Varying a minibinder against a DUF1330 domain-containing protein

The binder covered a helical stretch of its target, a DUF1330 domain-containing protein, along with the neighbouring strands and loops. This surface mixed hydrophobic side chains with charged ones and included a glycine-rich loop.

Target sequence: MAKGYIVARVSVNDPDAYMEYIKNARIAMDKYGATILAAGGKAESLEGDKRDRNVILEFETFDQAKVYFNSPEYQSAREHRAAAGVSEGEFVVIEGVESAH

Starting minibinder, 77 residues: GEKEARETLERTRDYVKFFQEEGYVEYERDLFRMYLRFVKRKVKRIMEEEKGKLSEKAQEIYREILAIVEEELKALQ

Predicted starting complex, target first:
């Protein structure tokens, strides 16, 4: 069964408030089986615009990624980043290819 | 004021502890740096713009915050 991924591109306007989201989102990640493949590391634009922070989370399935995002724990944490002036971004759930061999 | 300074210090210490104790710095180095730089700029601006309005105690607390942040930024180099 193919893995599920959340790919996020985020502009962080209020890093102080954003940290509260990070602390609380960690709880949801642990509970719902998120594996961090990338989290705000070095990023360079190869074409087009980029945002400050780029994230890739891996889940056992596409549906499990959605369960995580829609969970009470994650949605509660999300309120911290969704508050006015804190951050902007795109969060996309995608299906991975089947693991080779 | 002094209350705001104390709250800022407590929050700064909590976030530094969070990043360090969980090994989180390995995964979130750029975010931690961004946060530290933001706090440094904010505190410096407060101390400059409110010079003469801040109690000696509040100034001492803001200097402590700057010391923490600058030490952590140096460690991230």
């Amino acid at each position: 069964m193919a893995k599920g991924y959340i790919v996020a591109r985020v502009s962080v306007n209020d890093p102080d408030a954003y940290m509260e989201y990070i602390k609380n989102a960690r709880i949801a990640m642990d509970k719902y089986g998120a594996t961090i493949l990338a989290a705000g590391g070095k990023a360079e634009s190869l074409e087009g615009d980029k945002r400050d922070r780029n994230v890739i989370l891996e889940f056992e399935t596409f549906d499990q990624a959605k369960v995580y995002f829609n969970s009470p724990e994650y949605q509660s944490a999300r309120e911290h980043r969704a508050a006015a002036g804190v951050s902007e971004g795109e969060f996309v759930v995608i299906e991975g290819v089947e693991s080779a061999h | 004021g002094e209350k705001e300074a104390r709250e800022t210090l407590e929050r700064t210490r909590d976030y530094v502890k969070f990043f360090q104790e969980e090994g989180y710095v390995e995964y979130e180095r750029d975010l931690f740096r961004m946060y530290l730089r933001f706090v440094k700029r904010k505190v410096k601006r407060i101390m400059e713009e409110e010079k003469g309005k801040l109690s000696e105690k509040a100034q001492e607390i803001y200097r402590e915050i700057l010391a923490i942040v600058e030490e952590e930024l140096k460690a991230l180099q």

All structures and outcomes described here came from model predictions, and none was measured in an experiment.

At the start, the binder's first helix laid Tyr15 and Phe19 against target Met19 and paired Arg11 with target Asp16. Its second helix spread Leu31, Met34, Tyr35 and Phe38 over the patch around target Pro15 and Met19. Each step tested a mutation against the working design, meaning the best variant up to that point.

The first step, E28D, was expected to leave affinity about the same. On the binder's second helix, Glu28 had formed a salt bridge with target Arg53. The shorter aspartate kept that bridge and also rested against target Ala39, suggesting that either acid could reach the arginine. Glu28 was retained.

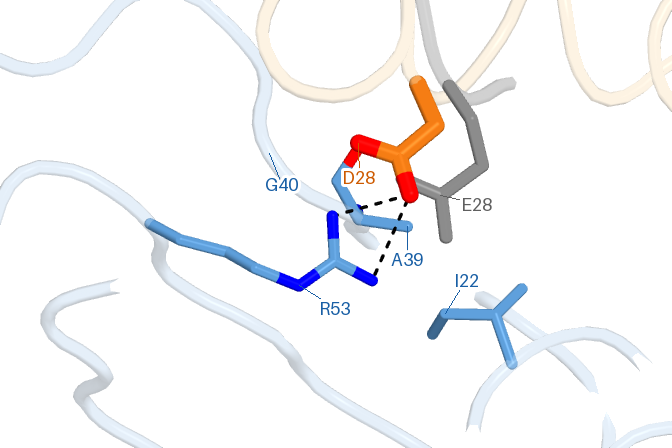
Close-up of E28D, with the old side chain in gray, the new one in orange, and target Ile22, Ala39, Gly40 and Arg53 in blue. Dashes in these pictures mark polar contacts in a single prediction; only those that persist from model to model count as bonds in the text.

F38M was expected to reduce affinity. The ring of binder Phe38 had lain against target Pro15 and Asp16, whereas the methionine variant could not be placed on the target with confidence. The flat ring may have helped to seat the second helix, but there were no reliable new contacts to compare. Phenylalanine stayed.

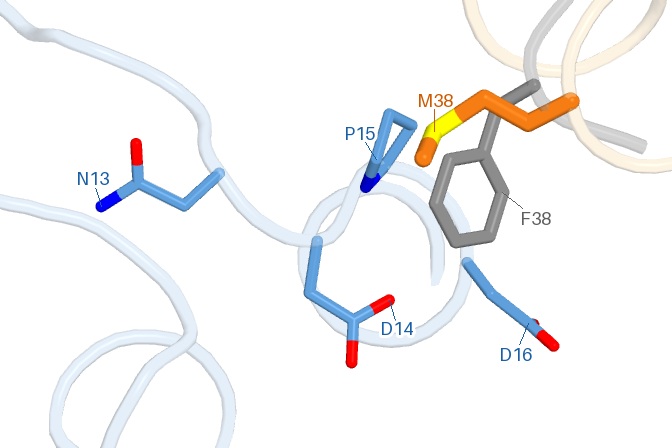
F38M is shown with target Asn13, Asp14, Pro15 and Asp16.

With E28G, predicted affinity was essentially unchanged. Glycine gave up the salt bridge to target Arg53 and made no lasting contact of its own. Elsewhere, binder Asp30 settled against target Gly40 and binder Leu31 against target Arg53, which may have offset the loss. The bridge appeared dispensable in this setting, and the starting sequence remained the working design.

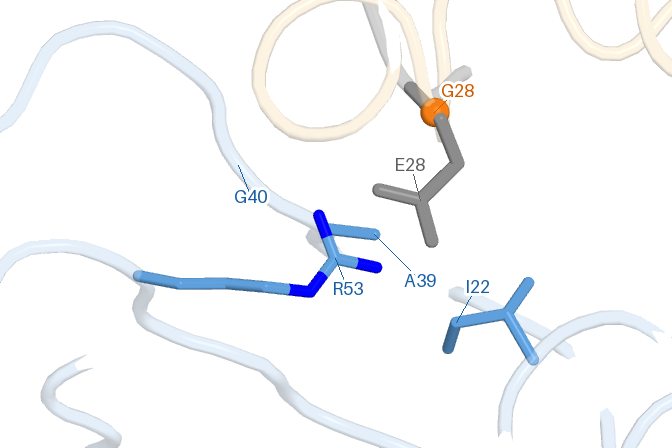
E28G is shown beside target Ile22, Ala39, Gly40 and Arg53.

The next mutation, V39M, was expected to enhance affinity. Val39, on the binder's second helix, had made no consistent contact with the target, while the longer methionine reached target Asp16. Binder Lys42 also gained a salt bridge to that aspartate, and binder Phe18 met target Ile22. Both the extra reach and methionine's greater preference for helices could have contributed. V39M was carried forward.

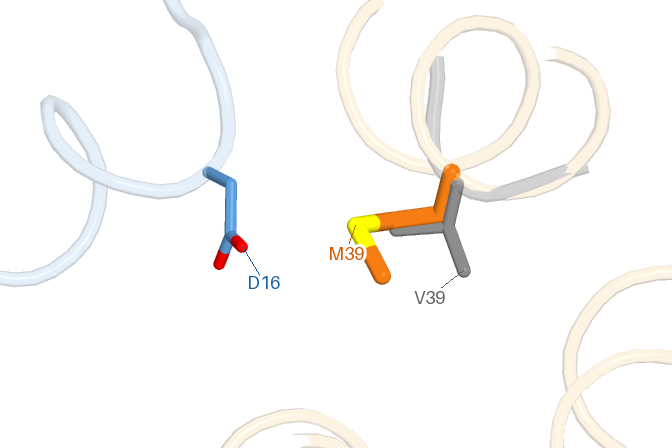
V39M is shown with target Asp16.

Tried on this new working design, E28D made no appreciable difference to expected affinity. Aspartate and glutamate each paired with target Arg53, so shortening the acid by one carbon again seemed to matter little. The binder kept Glu28.

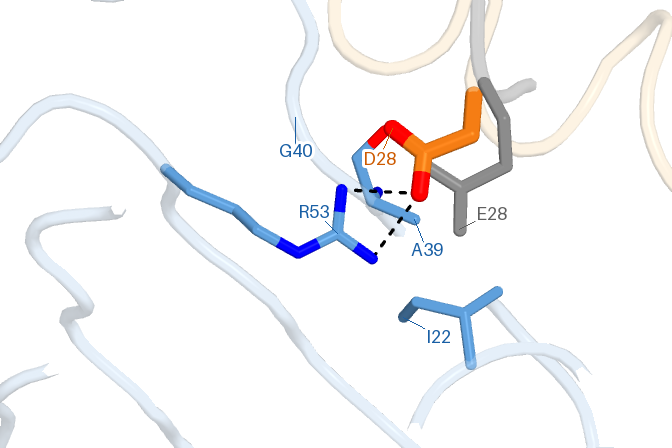
E28D appears with target Ile22, Ala39, Gly40 and Arg53.

Exchanging an acid for its amide, D30N was expected to enhance affinity. Binder Asp30, on the second helix, had only grazed target Gly40, Gly41 and Lys42, and asparagine likewise just brushed the two glycines. The new contacts arose nearby: the backbone of binder Tyr27 formed a hydrogen bond with the backbone of target Gly40, binder Glu28 bonded to that backbone too, and binder Met34 met target Asp52. Removing a charge while staying polar may have let the helix sit more comfortably against the loop. Asn30 joined Met39 in the working design.

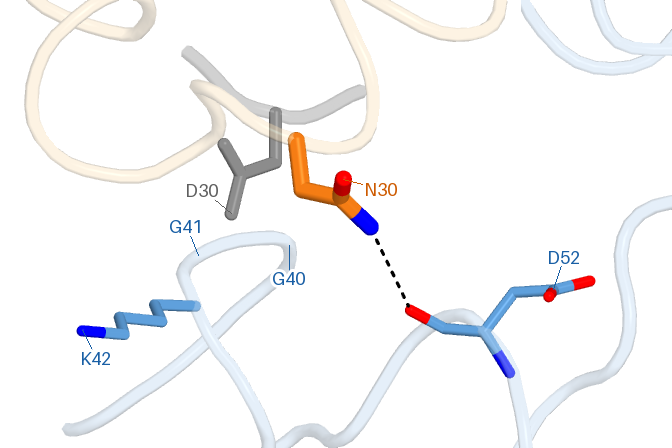
D30N is shown near target Gly40, Gly41, Lys42 and Asp52.

A reduction in affinity was predicted for Y24Q. In the working design, Tyr24 of the second helix hydrogen-bonded to target Arg26 and leaned on both that arginine and target Ile36. Glutamine preserved the hydrogen bond but lost the packing, and the bonds from binder Tyr27 and Glu28 to target Gly40 also disappeared. The ring probably provided support that a polar group alone could not, and Tyr24 was kept.

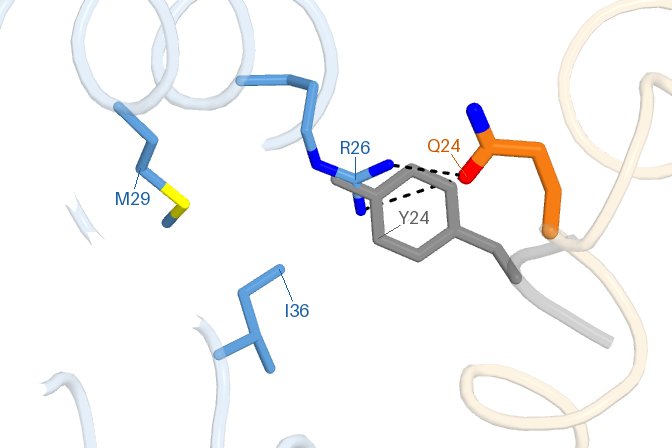
Y24Q is shown with target Arg26, Met29 and Ile36.

L31F, in the middle of the interface, was expected to reduce affinity. Binder Leu31 had touched target Tyr18, Ile22 and Arg53, while phenylalanine spread across target Val12, Pro15, Tyr18, Met19 and Ile22. However, both hydrogen bonds to target Gly40 were lost, as was the contact between binder Met34 and target Asp52. The larger ring may have wedged the helix away from the loop, gaining contacts at its neighbours' expense. Leucine remained.

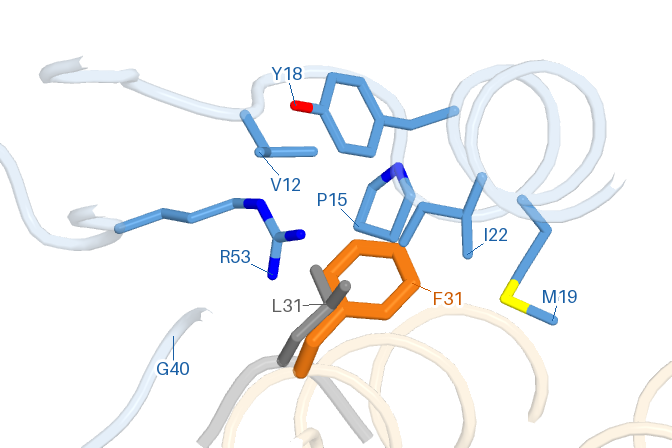
L31F is shown among target Val12, Pro15, Tyr18, Met19, Ile22, Gy40 and Arg53.

The following step, Y27I, was expected to enhance affinity greatly. Tyr27, on the binder's second helix, had engaged the target through its backbone bond to Gly40, with no steady packing from its ring. Isoleucine instead pressed its side chain against Ile36 on a target strand. This hydrophobic fit apparently outweighed the loss of the earlier bonds to target Gly40 and of binder Met34's contact with target Asp52. Ile27 was carried forward with Asn30 and Met39.

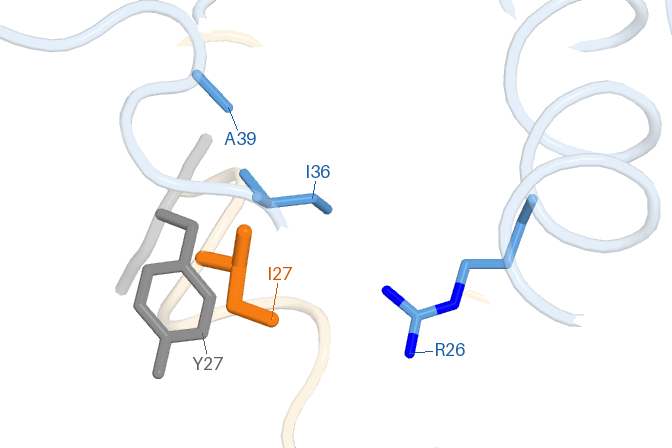
Y27I is shown beside target Arg26, Ile36 and Ala39.

On the binder's first helix, F19Y was expected to reduce affinity sharply. Both rings lay against target Met19, so the contacts did not explain the difference. One possibility was that the site had no room for anything larger than phenylalanine, even an added hydroxyl. The mutation was set aside.

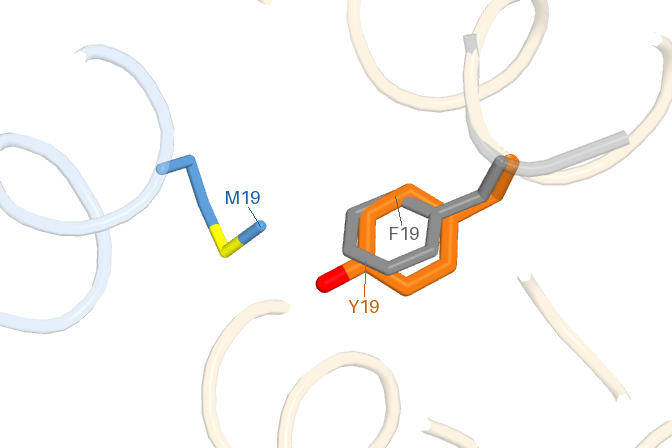
F19Y is shown with target Met19.

For F38E, the prediction was reduced affinity. Binder Phe38 had covered target Asp14, Pro15 and Asp16. Glutamate still touched the proline but brought a negative charge close to target Asp14, and binder Tyr35 lost its own contact with target Pro15. Charge repulsion probably added to the cost of removing the ring from this acidic patch. The working design was unchanged.

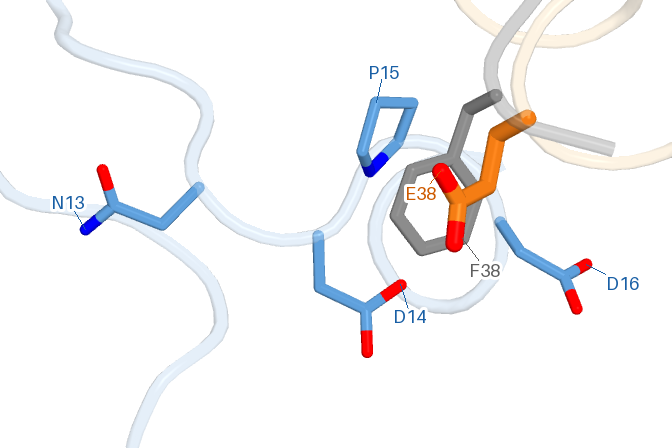
F38E appears beside target Asn13, Asp14, Pro15 and Asp16.

E28L was expected to reduce affinity by a wide margin. Binder Glu28 had rested on target Ala39 and paired with target Arg53, whereas leucine only skimmed target Ile22 and Arg26. Binder Phe18 lost its hold on those same two residues, although binder Tyr15 gained a hydrogen bond to the backbone of target Asp16. Since glycine had been tolerated earlier, the missing salt bridge might not have been the whole cause. Leucine may have disturbed its neighbours, or the bridge may have mattered more in this design. Glutamate stayed.

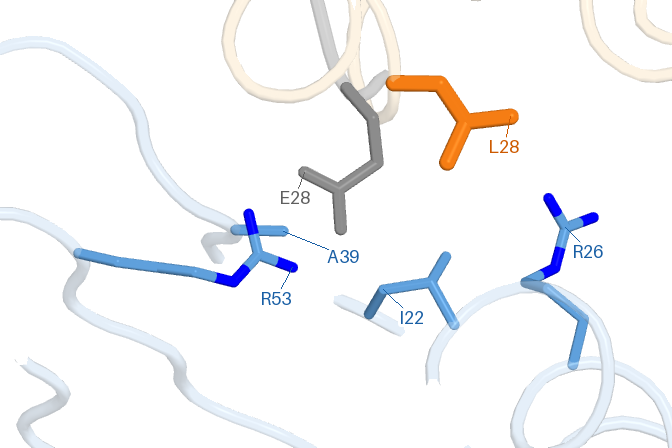
E28L is shown with target Ile22, Arg26, Ala39 and Arg53.

When F38M was repeated on the current working design, a large reduction in affinity was expected. Methionine kept the ring's contacts with target Pro15 and Asp16 but missed target Asp14, and binder Met39 came away from target Asp16. Because even an uncharged replacement fared poorly, the ring's breadth and rigidity seemed important. Phe38 was retained in the binder.

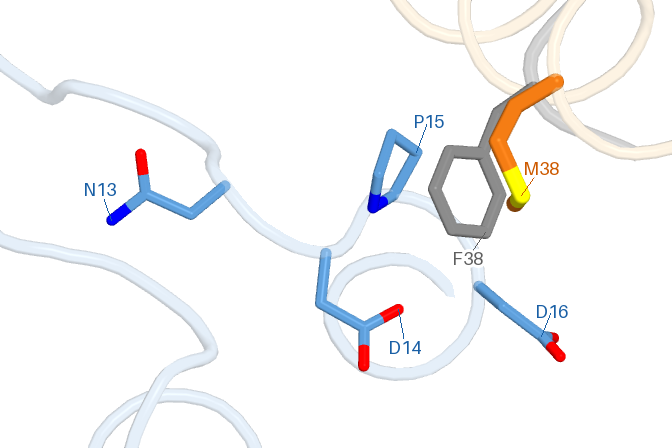
F38M appears with target Asn13, Asp14, Pro15 and Asp16.

The mutation N30L was expected to reduce affinity substantially. By this stage, binder Asn30 formed its own hydrogen bond to the backbone of target Gly40. Leucine, similar in size but with no polar group on its side chain, lay against target Gly41 instead. Together with the aspartate result, this suggested that the loop suited a neutral, polar partner. Asparagine was kept.

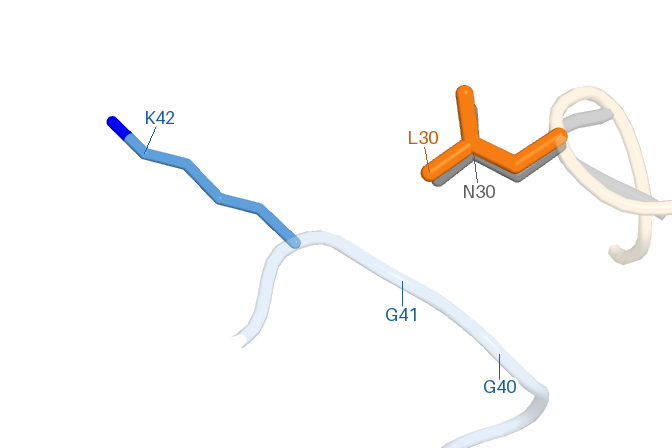
N30L is shown near target Gly40, Gly41 and Lys42.

With F19W, predicted affinity fell steeply. Tryptophan touched target Met19 just as phenylalanine had. Farther away, binder Ile27 lost its contact with target Ile36, while binder Tyr24 gained one there and hydrogen-bonded to target Arg26. The bulkier ring may have shifted the binder, consistent with the tight fit suggested by tyrosine. Binder Phe19 stayed in place.

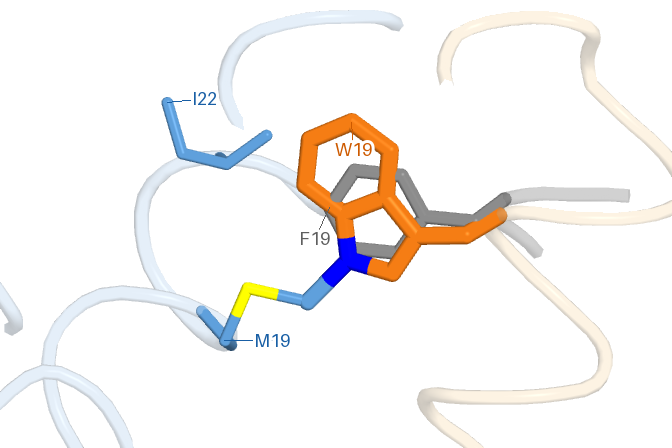
F19W is shown with target Met19 and Ile22.

I27P was expected to reduce affinity severely. The packing of binder Ile27 against target Ile36 gave way to a glancing contact with target Ala39. Proline also lacks the backbone hydrogen used in helical bonding, so it may have distorted the second helix. The mutation was not adopted.

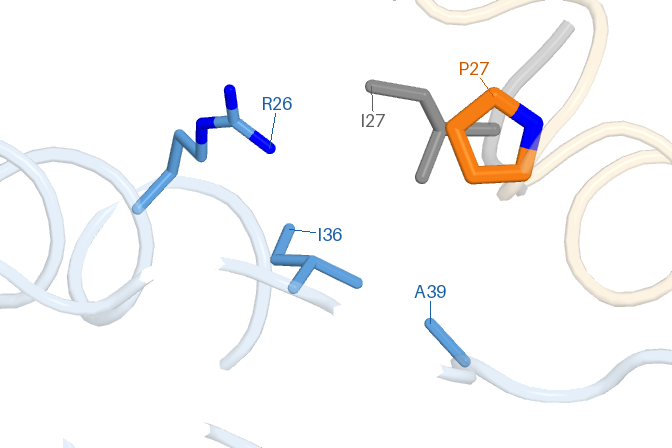
I27P appears beside target Arg26, Ile36 and Ala39.

The best design overall combined Y27I, D30N and V39M, and its predicted affinity was far higher than that of the start.

Final sequence: GEKEARETLERTRDYVKFFQEEGYVEIERNLFRMYLRFMKRKVKRIMEEEKGKLSEKAQEIYREILAIVEEELKALQ

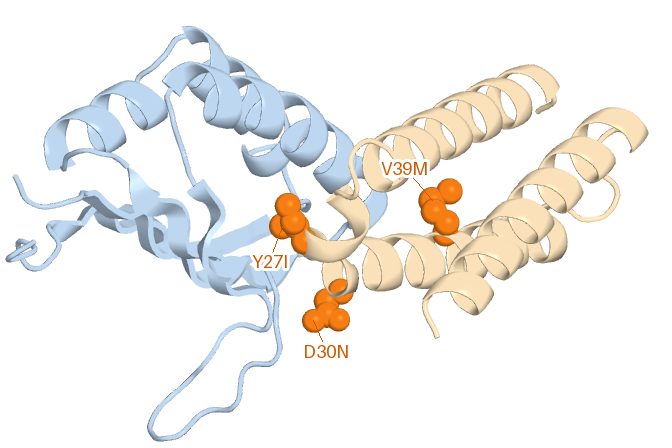
The whole final complex is shown with the target in pale blue, the binder in pale orange, and the side chains changed by Y27I, D30N and V39M as orange spheres.

Against this target, the predictions favored a closely fitted hydrophobic face, with binder Tyr15, Phe18, Phe19, Leu31, Met34, Tyr35 and Phe38 covering the region around target Pro15, Met19 and Ile22. Among the residues compared, phenylalanine was preferred at binder positions 19 and 38, leucine at 31, and tyrosine at 24 beside target Arg26. Position 27 did best with a branched hydrophobic side chain against target Ile36, position 30 with a neutral amide beside target Gly40, and position 39 with a methionine long enough to reach target Asp16. Around this face, binder Arg11 and Lys42 paired with target Asp16, binder Asp14 with target Lys23, and binder Glu28 with target Arg53, although earlier designs tolerated aspartate or glycine at 28.

The predictions disfavored larger side chains at binder positions 19 and 31, loss of the ring at 24 or 38, negative charge at 30 or 38, leucine at 28 or 30, and proline at 27.